The target was TsaE from Leeuwenhoekiella, a protein of the pathway that makes the tRNA modification threonylcarbamoyladenosine. The site combined an acidic, largely helical stretch with neighbouring strands and loops, and the binder was an antibody Fv. All structures and binding effects described here were computed, and none was measured.

Target sequence: MTIAYGLDEVDEVAQKIIEYSKHKIILFEGNLGAGKTTLIKALVRALGSKEYVSSPTFSLLNEYQTEDGDPIYHMDLYRLKTENEAFDLGLEEVLENDFWKFIEWPDKINSLLSSNYHSAKIISTNEKKRSLEFI

Starting Fv: VH: EVQLVQSGAEVKKPGSSVKVSCKASGGSLRYGLTSWVRQAPGQGLEWMGGIIPALGKLNYAQKFQGRVTITADESTSTAYMELSSLRSEDTAVYYCARRLYDREGKSVDSWGQGTLVTVSS VL: NFMLTQPHSVSESPGKTVTISCTRSSGSFGNYLAYWYQQRPGSAPTTVIYRHSNRPSGVPDRFSGSIDSSSNSASLTISGLKTEDEADYYCQSSGSSFVSWVFGGGTKLTVL

A model of the two together, with the target as the first chain:
């Protein structure tokens, strides 16, 4: 699925991603500033999270809840130095459950992933426009 | 494999505070989950809170929110649990427990020996 | 926000098999891992089962763990019971927060 969108359309794109998804793991690829975190926040909102503001900068693992109390995970692995650190943190247990996981900078955890994930590649085409390739 | 050694038993008066230490040998406290669990005489295990320093994750059981403070000093490999406004019902053995993971998905749970805290007037 | 319910006590004869149940009130054991601890009187707990069904090194293979999705329960099974197995047994699982633990109320196993 390929979508061109403006930043004012990000909530609509998030709804489409959720409807299209067959798996609850989504790996986000794109340059720094491409809009990955903005889209992830929209995804968290679309899943019914009451907390819109608590995404700490550069935190490895952020946790939100749906209205039903199910966790939603946001991993920002930019600062992760080695795959061993992912094991030491227990991220394998998080990756194994059937809850939503939105993962930025996933390169260091490839060995922890099954075949049950989507990839979202985001390219900034200008300051206000993005192109999403979702597979 | 990892040993957890806790500070010694304490006798406290109601209204005071206690700070229990848990020193880990053979590893950094930066990774892995360090939990604090208490057990009153004749009672079950009760989770108080836990910390993973590398994730900036710290959570307390609702029952203890506002009275418990959990910290970790990575330079000395020592975790701390402080409980304030002590009451007689806080008399218990206090355990630290540490869950570590390896590459094969094994978790290695270690428990400290326990620290008896007696609160009496 | 959930409970783990265990029977208060179970008893069985040496050489027999016992199963201790742990029912989770909300959230599936398919998504939340079960751990089991043994505690002898006067001692700290020790892990006998981690992540539903795995044994730590040194735990005899007569200890086994399982989950049942239809009843949303975890089970600890001890076959070939020995008098040394007489202890309290606790199940443990996590809530919606990664760092939050909940214990069951514990089960006293008596070996008669």

Numbering is sequential along each chain rather than by an antibody scheme. Each variant was built on and compared with the reference, meaning the best design up to that point, initially the starting Fv.

Heavy-chain Tyr101Lys, in CDR-H3, was predicted to bind worse. The tyrosine had rested against target Gly90 and Glu93. Lysine lay against target Phe87 instead, while heavy-chain Arg103 lost its own contact with that ring. An extra positive charge near an acidic surface apparently did not make up for the lost packing.

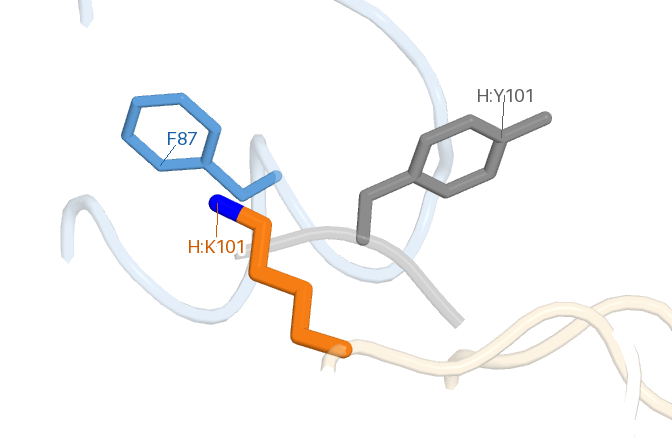
Heavy-chain Tyr101Lys near target Phe87, with the old binder laid onto the new pose, the old side chain gray, the new one orange and the target residue blue. Here and below, any dashes link polar atoms that lie close in one sampled model; the description keeps to bonds found in a majority of the models.

Heavy-chain Lys57Ile, in CDR-H2, gave a poorer predicted binder. Lysine had packed against target Glu63 and formed a salt bridge with it, whereas isoleucine only grazed Glu63 and Leu61. Light-chain Arg51 picked up contact with target Glu93, but position 57 seemed to have given up a charge pair for little in return.

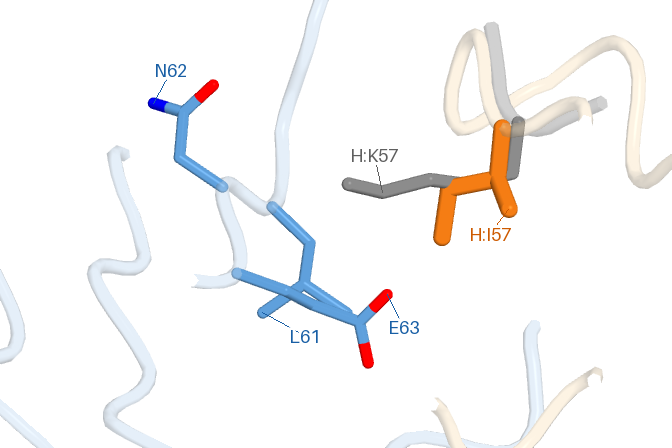
Heavy-chain Lys57Ile beside target Leu61, Asn62 and Glu63.

With light-chain Tyr35Glu, in CDR-L1, the Fv was predicted to bind far worse. The tyrosine's hydrogen bond to target Glu93 disappeared, and glutamate found no lasting partner. Replacing a donor with a shorter, negatively charged side chain probably added repulsion to the loss of the bond.

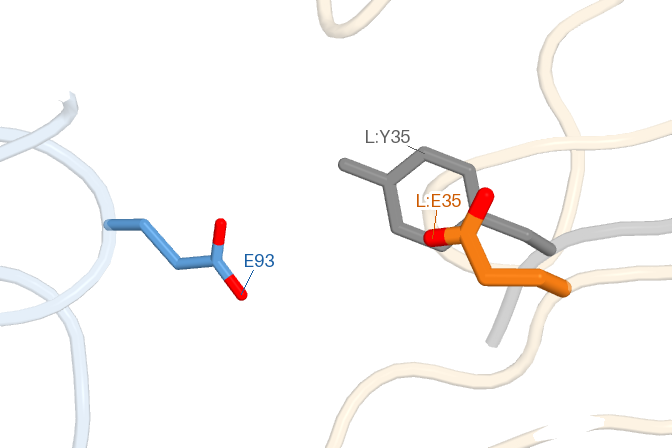
Light-chain Tyr35Glu with target Glu93.

The light-chain Ser97Gly variant, in CDR-L3, was a poorer predicted binder. Serine had only brushed target Glu63, and glycine formed a backbone hydrogen bond to it. However, Glu63 lost both its salt bridge to heavy-chain Lys57 and its bond to the backbone of light-chain Phe98. The more flexible glycine may have let the loop rearrange at its neighbours' expense.

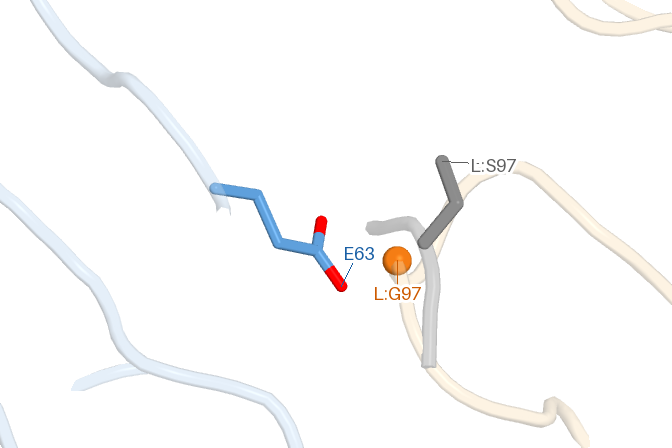
Light-chain Ser97Gly next to target Glu63.

Light-chain Asn31His, in CDR-L1, was predicted to bind much worse. Asparagine had hydrogen-bonded to the backbone of target Asp98 and sat against Asp98 and Phe99. The variant could not be placed confidently, so its contacts were unknown. Histidine can also donate a hydrogen bond, but its ring may have been a poor fit for the amide's space.

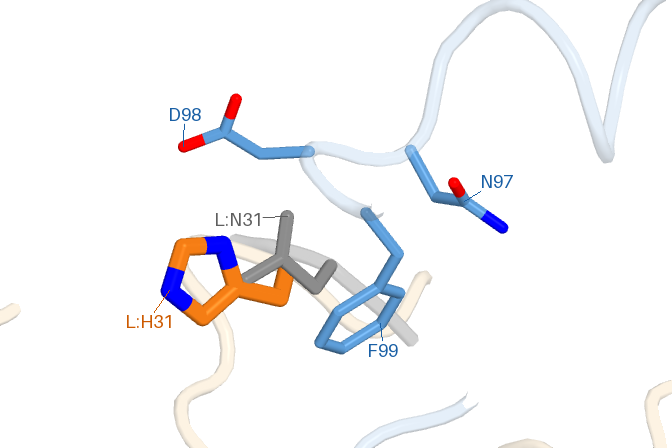
Light-chain Asn31His with target Asn97, Asp98 and Phe99.

Light-chain Asn31Ile also made a far poorer predicted binder, again without a reliable pose. An isoleucine side chain has no polar group with which to reproduce the bond to the target Asp98 backbone.

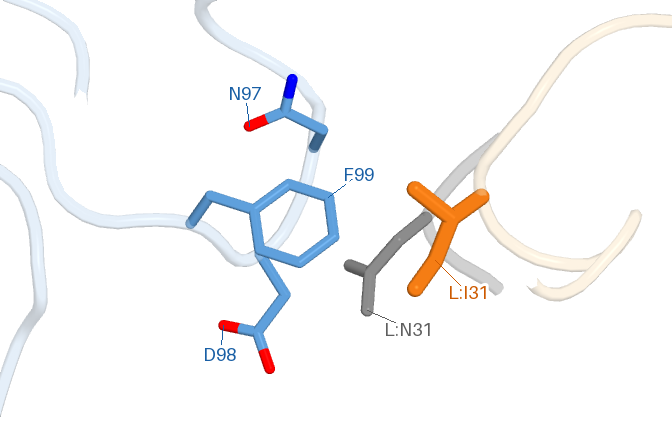
Light-chain Asn31Ile near target Asn97, Asp98 and Phe99.

The light-chain Asn31Val variant was predicted to bind far worse, and its placement was likewise uncertain. Since valine is close to asparagine in size, bulk alone was an unlikely explanation. Together, these substitutions suggested that the position depended on the amide's particular shape and hydrogen bonding.

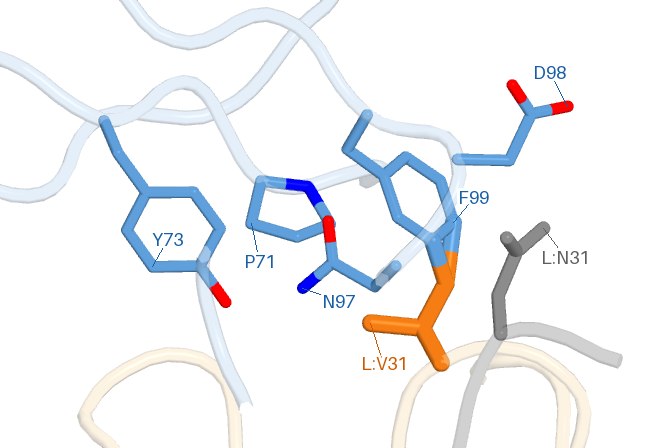
Light-chain Asn31Val among target Pro71, Tyr73, Asn97, Asp98 and Phe99.

Heavy-chain Ala54Gly, in CDR-H2, gave a better predicted binder and became the reference. Alanine and glycine both only skimmed target Leu60 and Leu89, and the gains appeared elsewhere: heavy-chain Arg30 formed a salt bridge with target Glu85, and heavy-chain Leu55 reached target Leu91. Removing the methyl group plausibly gave the loops room or freedom to settle closer.

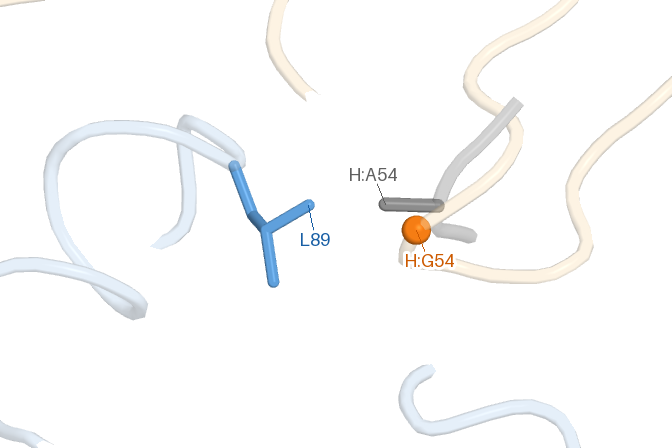
Heavy-chain Ala54Gly beside target Leu89.

Heavy-chain Gly56Leu, in the same loop, was predicted to bind about as well as the reference and was not kept. Glycine had made marginal contact with target Ser59, while leucine packed against both Phe58 and Ser59. The contacts did not explain why this added packing brought no benefit.

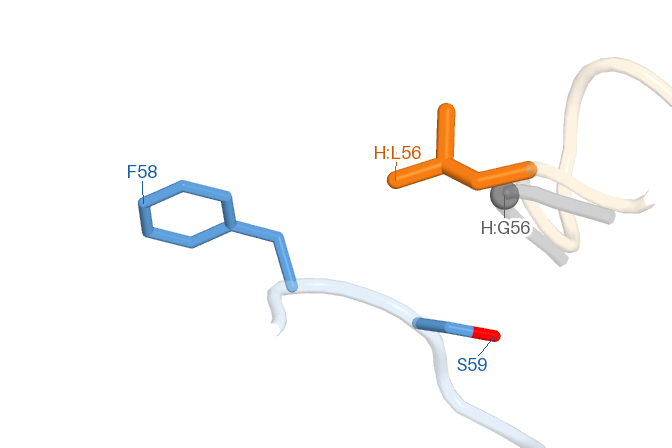
Heavy-chain Gly56Leu with target Phe58 and Ser59.

Heavy-chain Tyr31Asn, in CDR-H1, produced a poorer predicted binder. Tyrosine had spanned target Glu85, Asp88 and Leu89 and hydrogen-bonded to Glu85. The smaller asparagine retained only the Asp88 contact, and the backbone bond between heavy-chain Gly32 and target Asp88 was lost too. The ring therefore seemed both to cover the helix and to help position the adjoining backbone.

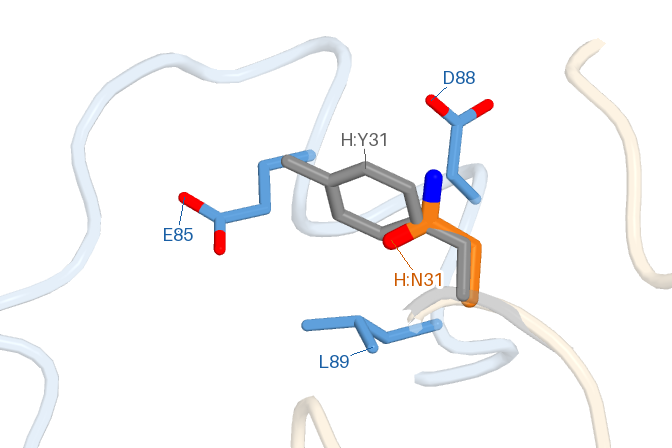
Heavy-chain Tyr31Asn near target Glu85, Asp88 and Leu89.

The paired edits heavy-chain Asp102Ser/light-chain Ser96Pro were predicted to improve binding, and both entered the reference. In CDR-H3, serine stayed at the fringe of target Phe87 and Glu92, as aspartate had. In CDR-L3, proline packed against target Gln65, where serine had only brushed Glu63 and Gln65, and light-chain Phe98 gained contact with target Glu93. Removing a negative charge near Glu92 could have helped, as could stiffening CDR-L3, but neither edit was tested alone.

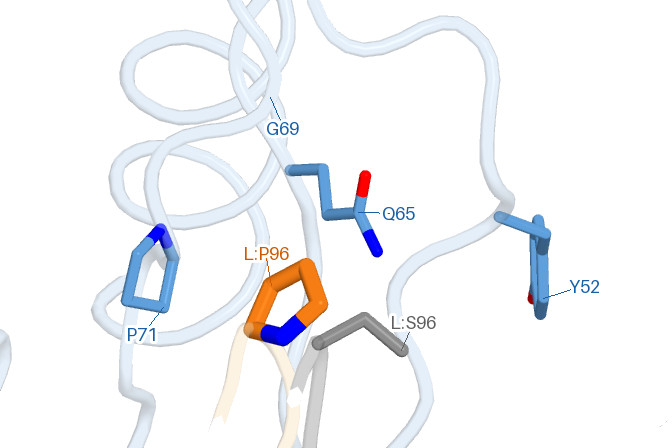
Light-chain Ser96Pro with target Tyr52, Gln65, Gly69 and Pro71.

Heavy-chain Pro53Leu, in CDR-H2, left predicted binding essentially unchanged and was not carried forward. Neither residue made persistent contact with the target, which was consistent with the neutral result.

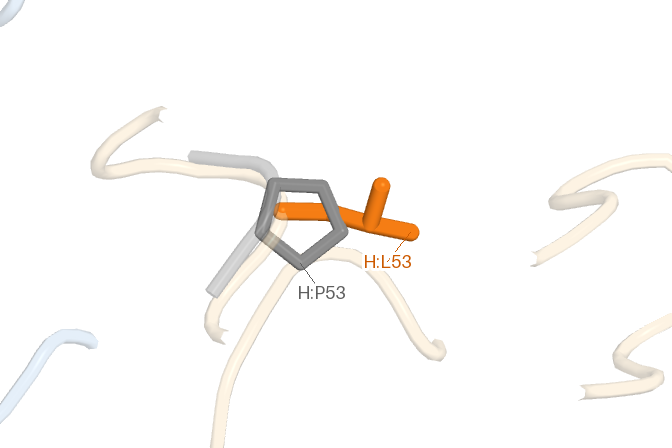
Heavy-chain Pro53Leu, with no target residue close enough to draw.

Heavy-chain Tyr101Lys, now made on the updated reference, was predicted to bind far worse. Here tyrosine had lain across target Leu89, Gly90 and Glu93. Lysine formed a salt bridge with target Glu92, but the ring's packing vanished, along with the contacts of light-chain Pro96 with target Gln65 and light-chain Phe98 with target Glu93. In both backgrounds, a broad aromatic side chain appeared to suit this surface better than a flexible cation.

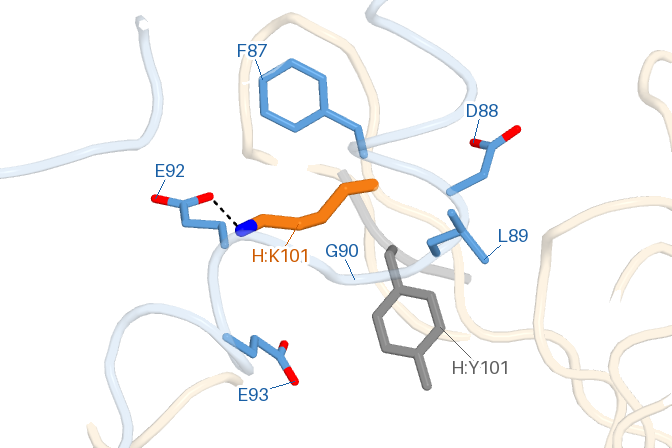
Heavy-chain Tyr101Lys among target Phe87, Asp88, Leu89, Gly90, Glu92 and Glu93.

The heavy-chain Lys57Leu variant was a better predicted binder and took over as the reference. Leucine gave up the salt bridge to target Glu63 but packed against both Glu63 and Leu61, and heavy-chain Leu55 gained a backbone-to-backbone hydrogen bond with target Leu61. The salt bridge was thus dispensable here. Leucine branches farther from the backbone than isoleucine and may have fitted the strand more closely, although the two were tried in different backgrounds.

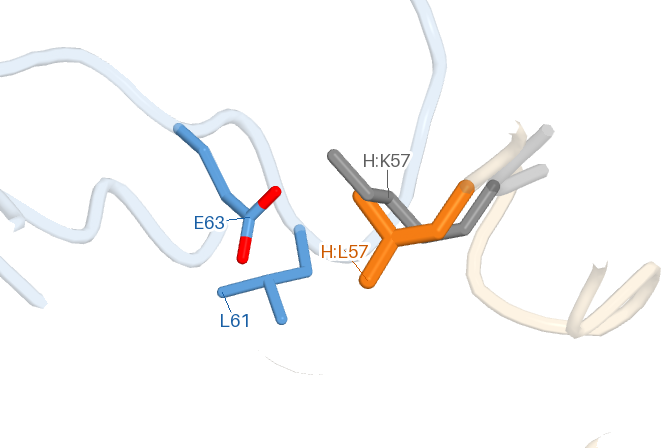
Heavy-chain Lys57Leu beside target Leu61 and Glu63.

Heavy-chain Gly32Arg, in CDR-H1, was predicted to bind much worse. Arginine packed and formed a salt bridge with target Asp88, replacing glycine's backbone bond to it. Heavy-chain Tyr31 gained a backbone bond with target Leu89, and heavy-chain Tyr101 and Ser107 gained contacts with target Glu93. Against that, heavy-chain Arg30 and Tyr31 lost their polar links to target Glu85, and Tyr31 no longer lay against Asp88. Accommodating the long side chain probably disturbed the loop's fit along the helix.

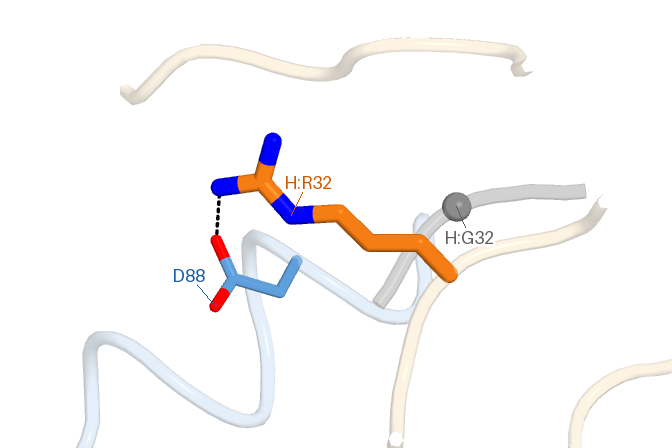
Heavy-chain Gly32Arg next to target Asp88.

Light-chain Gly95Asp, in CDR-L3, yielded a poorer predicted binder. Neither residue steadily engaged the target. Target Glu93 gained contacts with heavy-chain Tyr101 and Ser107 and light-chain Arg51, while heavy-chain Leu55 lost its backbone bond to target Leu61. That loss, or extra negative charge near an acidic site, might have been responsible, but the contacts left the cause unclear.

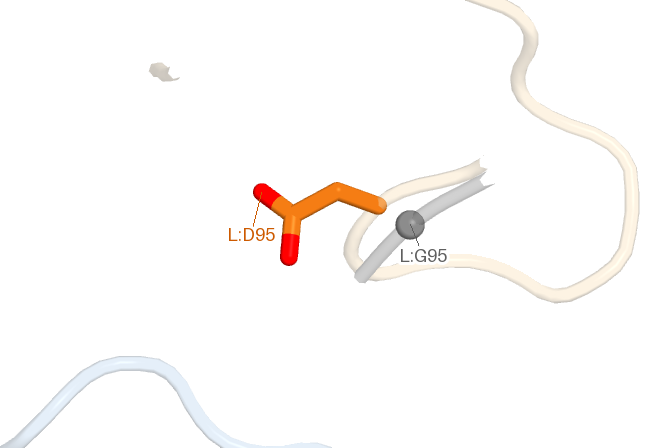
Light-chain Gly95Asp, with no target residue near enough to show.

The variant heavy-chain Leu55Asn/light-chain Ser97His was predicted to bind worse. Leucine had packed against target Leu61, Leu89 and Leu91. Asparagine touched Leu60, Leu61 and Leu89 and made hydrogen bonds with Ser59 and the Leu89 backbone, but lost the Leu91 contact and the backbone bond to Leu61. Histidine merely packed against target Glu63, to which serine had hydrogen-bonded in this reference. An amide among leucines and the loss of the serine's bond were both plausible costs, and their effects could not be separated.

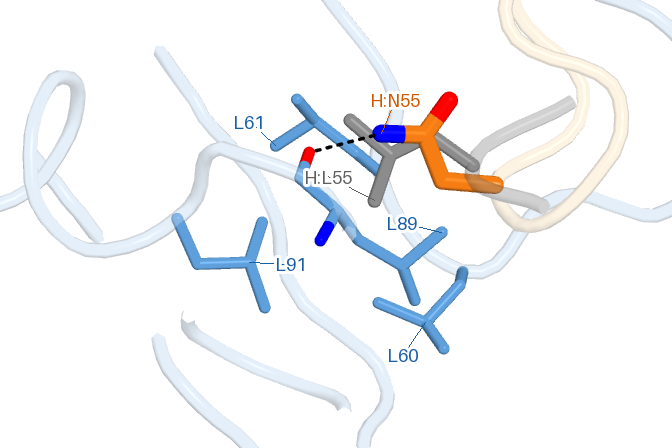
Heavy-chain Leu55Asn among target Leu60, Leu61, Leu89 and Leu91.

The best design overall carried heavy-chain Ala54Gly/Lys57Leu/Asp102Ser and light-chain Ser96Pro. It was predicted to bind far better than the start, with a confidently modelled interface.

Final Fv: VH: EVQLVQSGAEVKKPGSSVKVSCKASGGSLRYGLTSWVRQAPGQGLEWMGGIIPGLGLLNYAQKFQGRVTITADESTSTAYMELSSLRSEDTAVYYCARRLYSREGKSVDSWGQGTLVTVSS VL: NFMLTQPHSVSESPGKTVTISCTRSSGSFGNYLAYWYQQRPGSAPTTVIYRHSNRPSGVPDRFSGSIDSSSNSASLTISGLKTEDEADYYCQSSGPSFVSWVFGGGTKLTVL

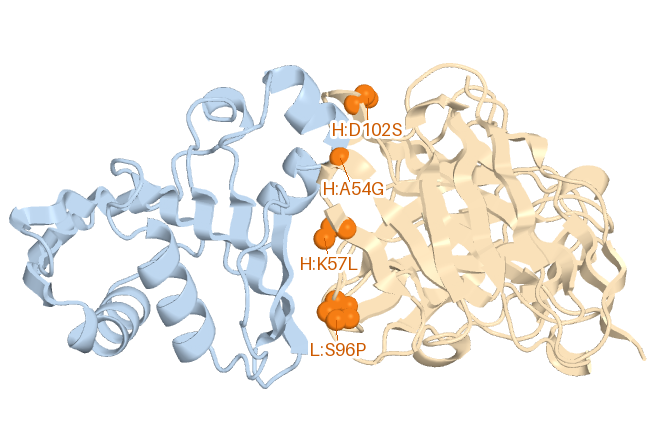
The whole final complex, with the target pale blue, the binder pale orange and the side chains that differ from the start as orange spheres.

Overall, the predictions favored close packing on the target's hydrophobic residues, flanked by well-placed polar groups. On the heavy chain, that meant leucines at 55 and 57 facing the patch around target Leu61, with glycine at 54. Along the acidic stretch, they favored heavy-chain tyrosines at 31 and 101 and glycine at 32 for the backbone bond to target Asp88. Heavy-chain Arg30 and Arg103 supplied salt bridges to target Glu85 and Glu83, respectively.

On the light chain, the predictions favored asparagine at 31 against the target Asp98 backbone, and Pro96, Ser97 and Phe98 against target Gln65, Glu63 and the nearby helix. Light-chain Tyr32 covered target Phe99, and light-chain Arg51 paired with target Glu93 and Glu96. The predictions argued against new acidic residues at light-chain 35 or 95, and against trading heavy-chain Gly32 or Tyr101 for a cation. Even on this acidic surface, a new salt bridge was not predicted to repay the loss of good packing or backbone hydrogen bonding.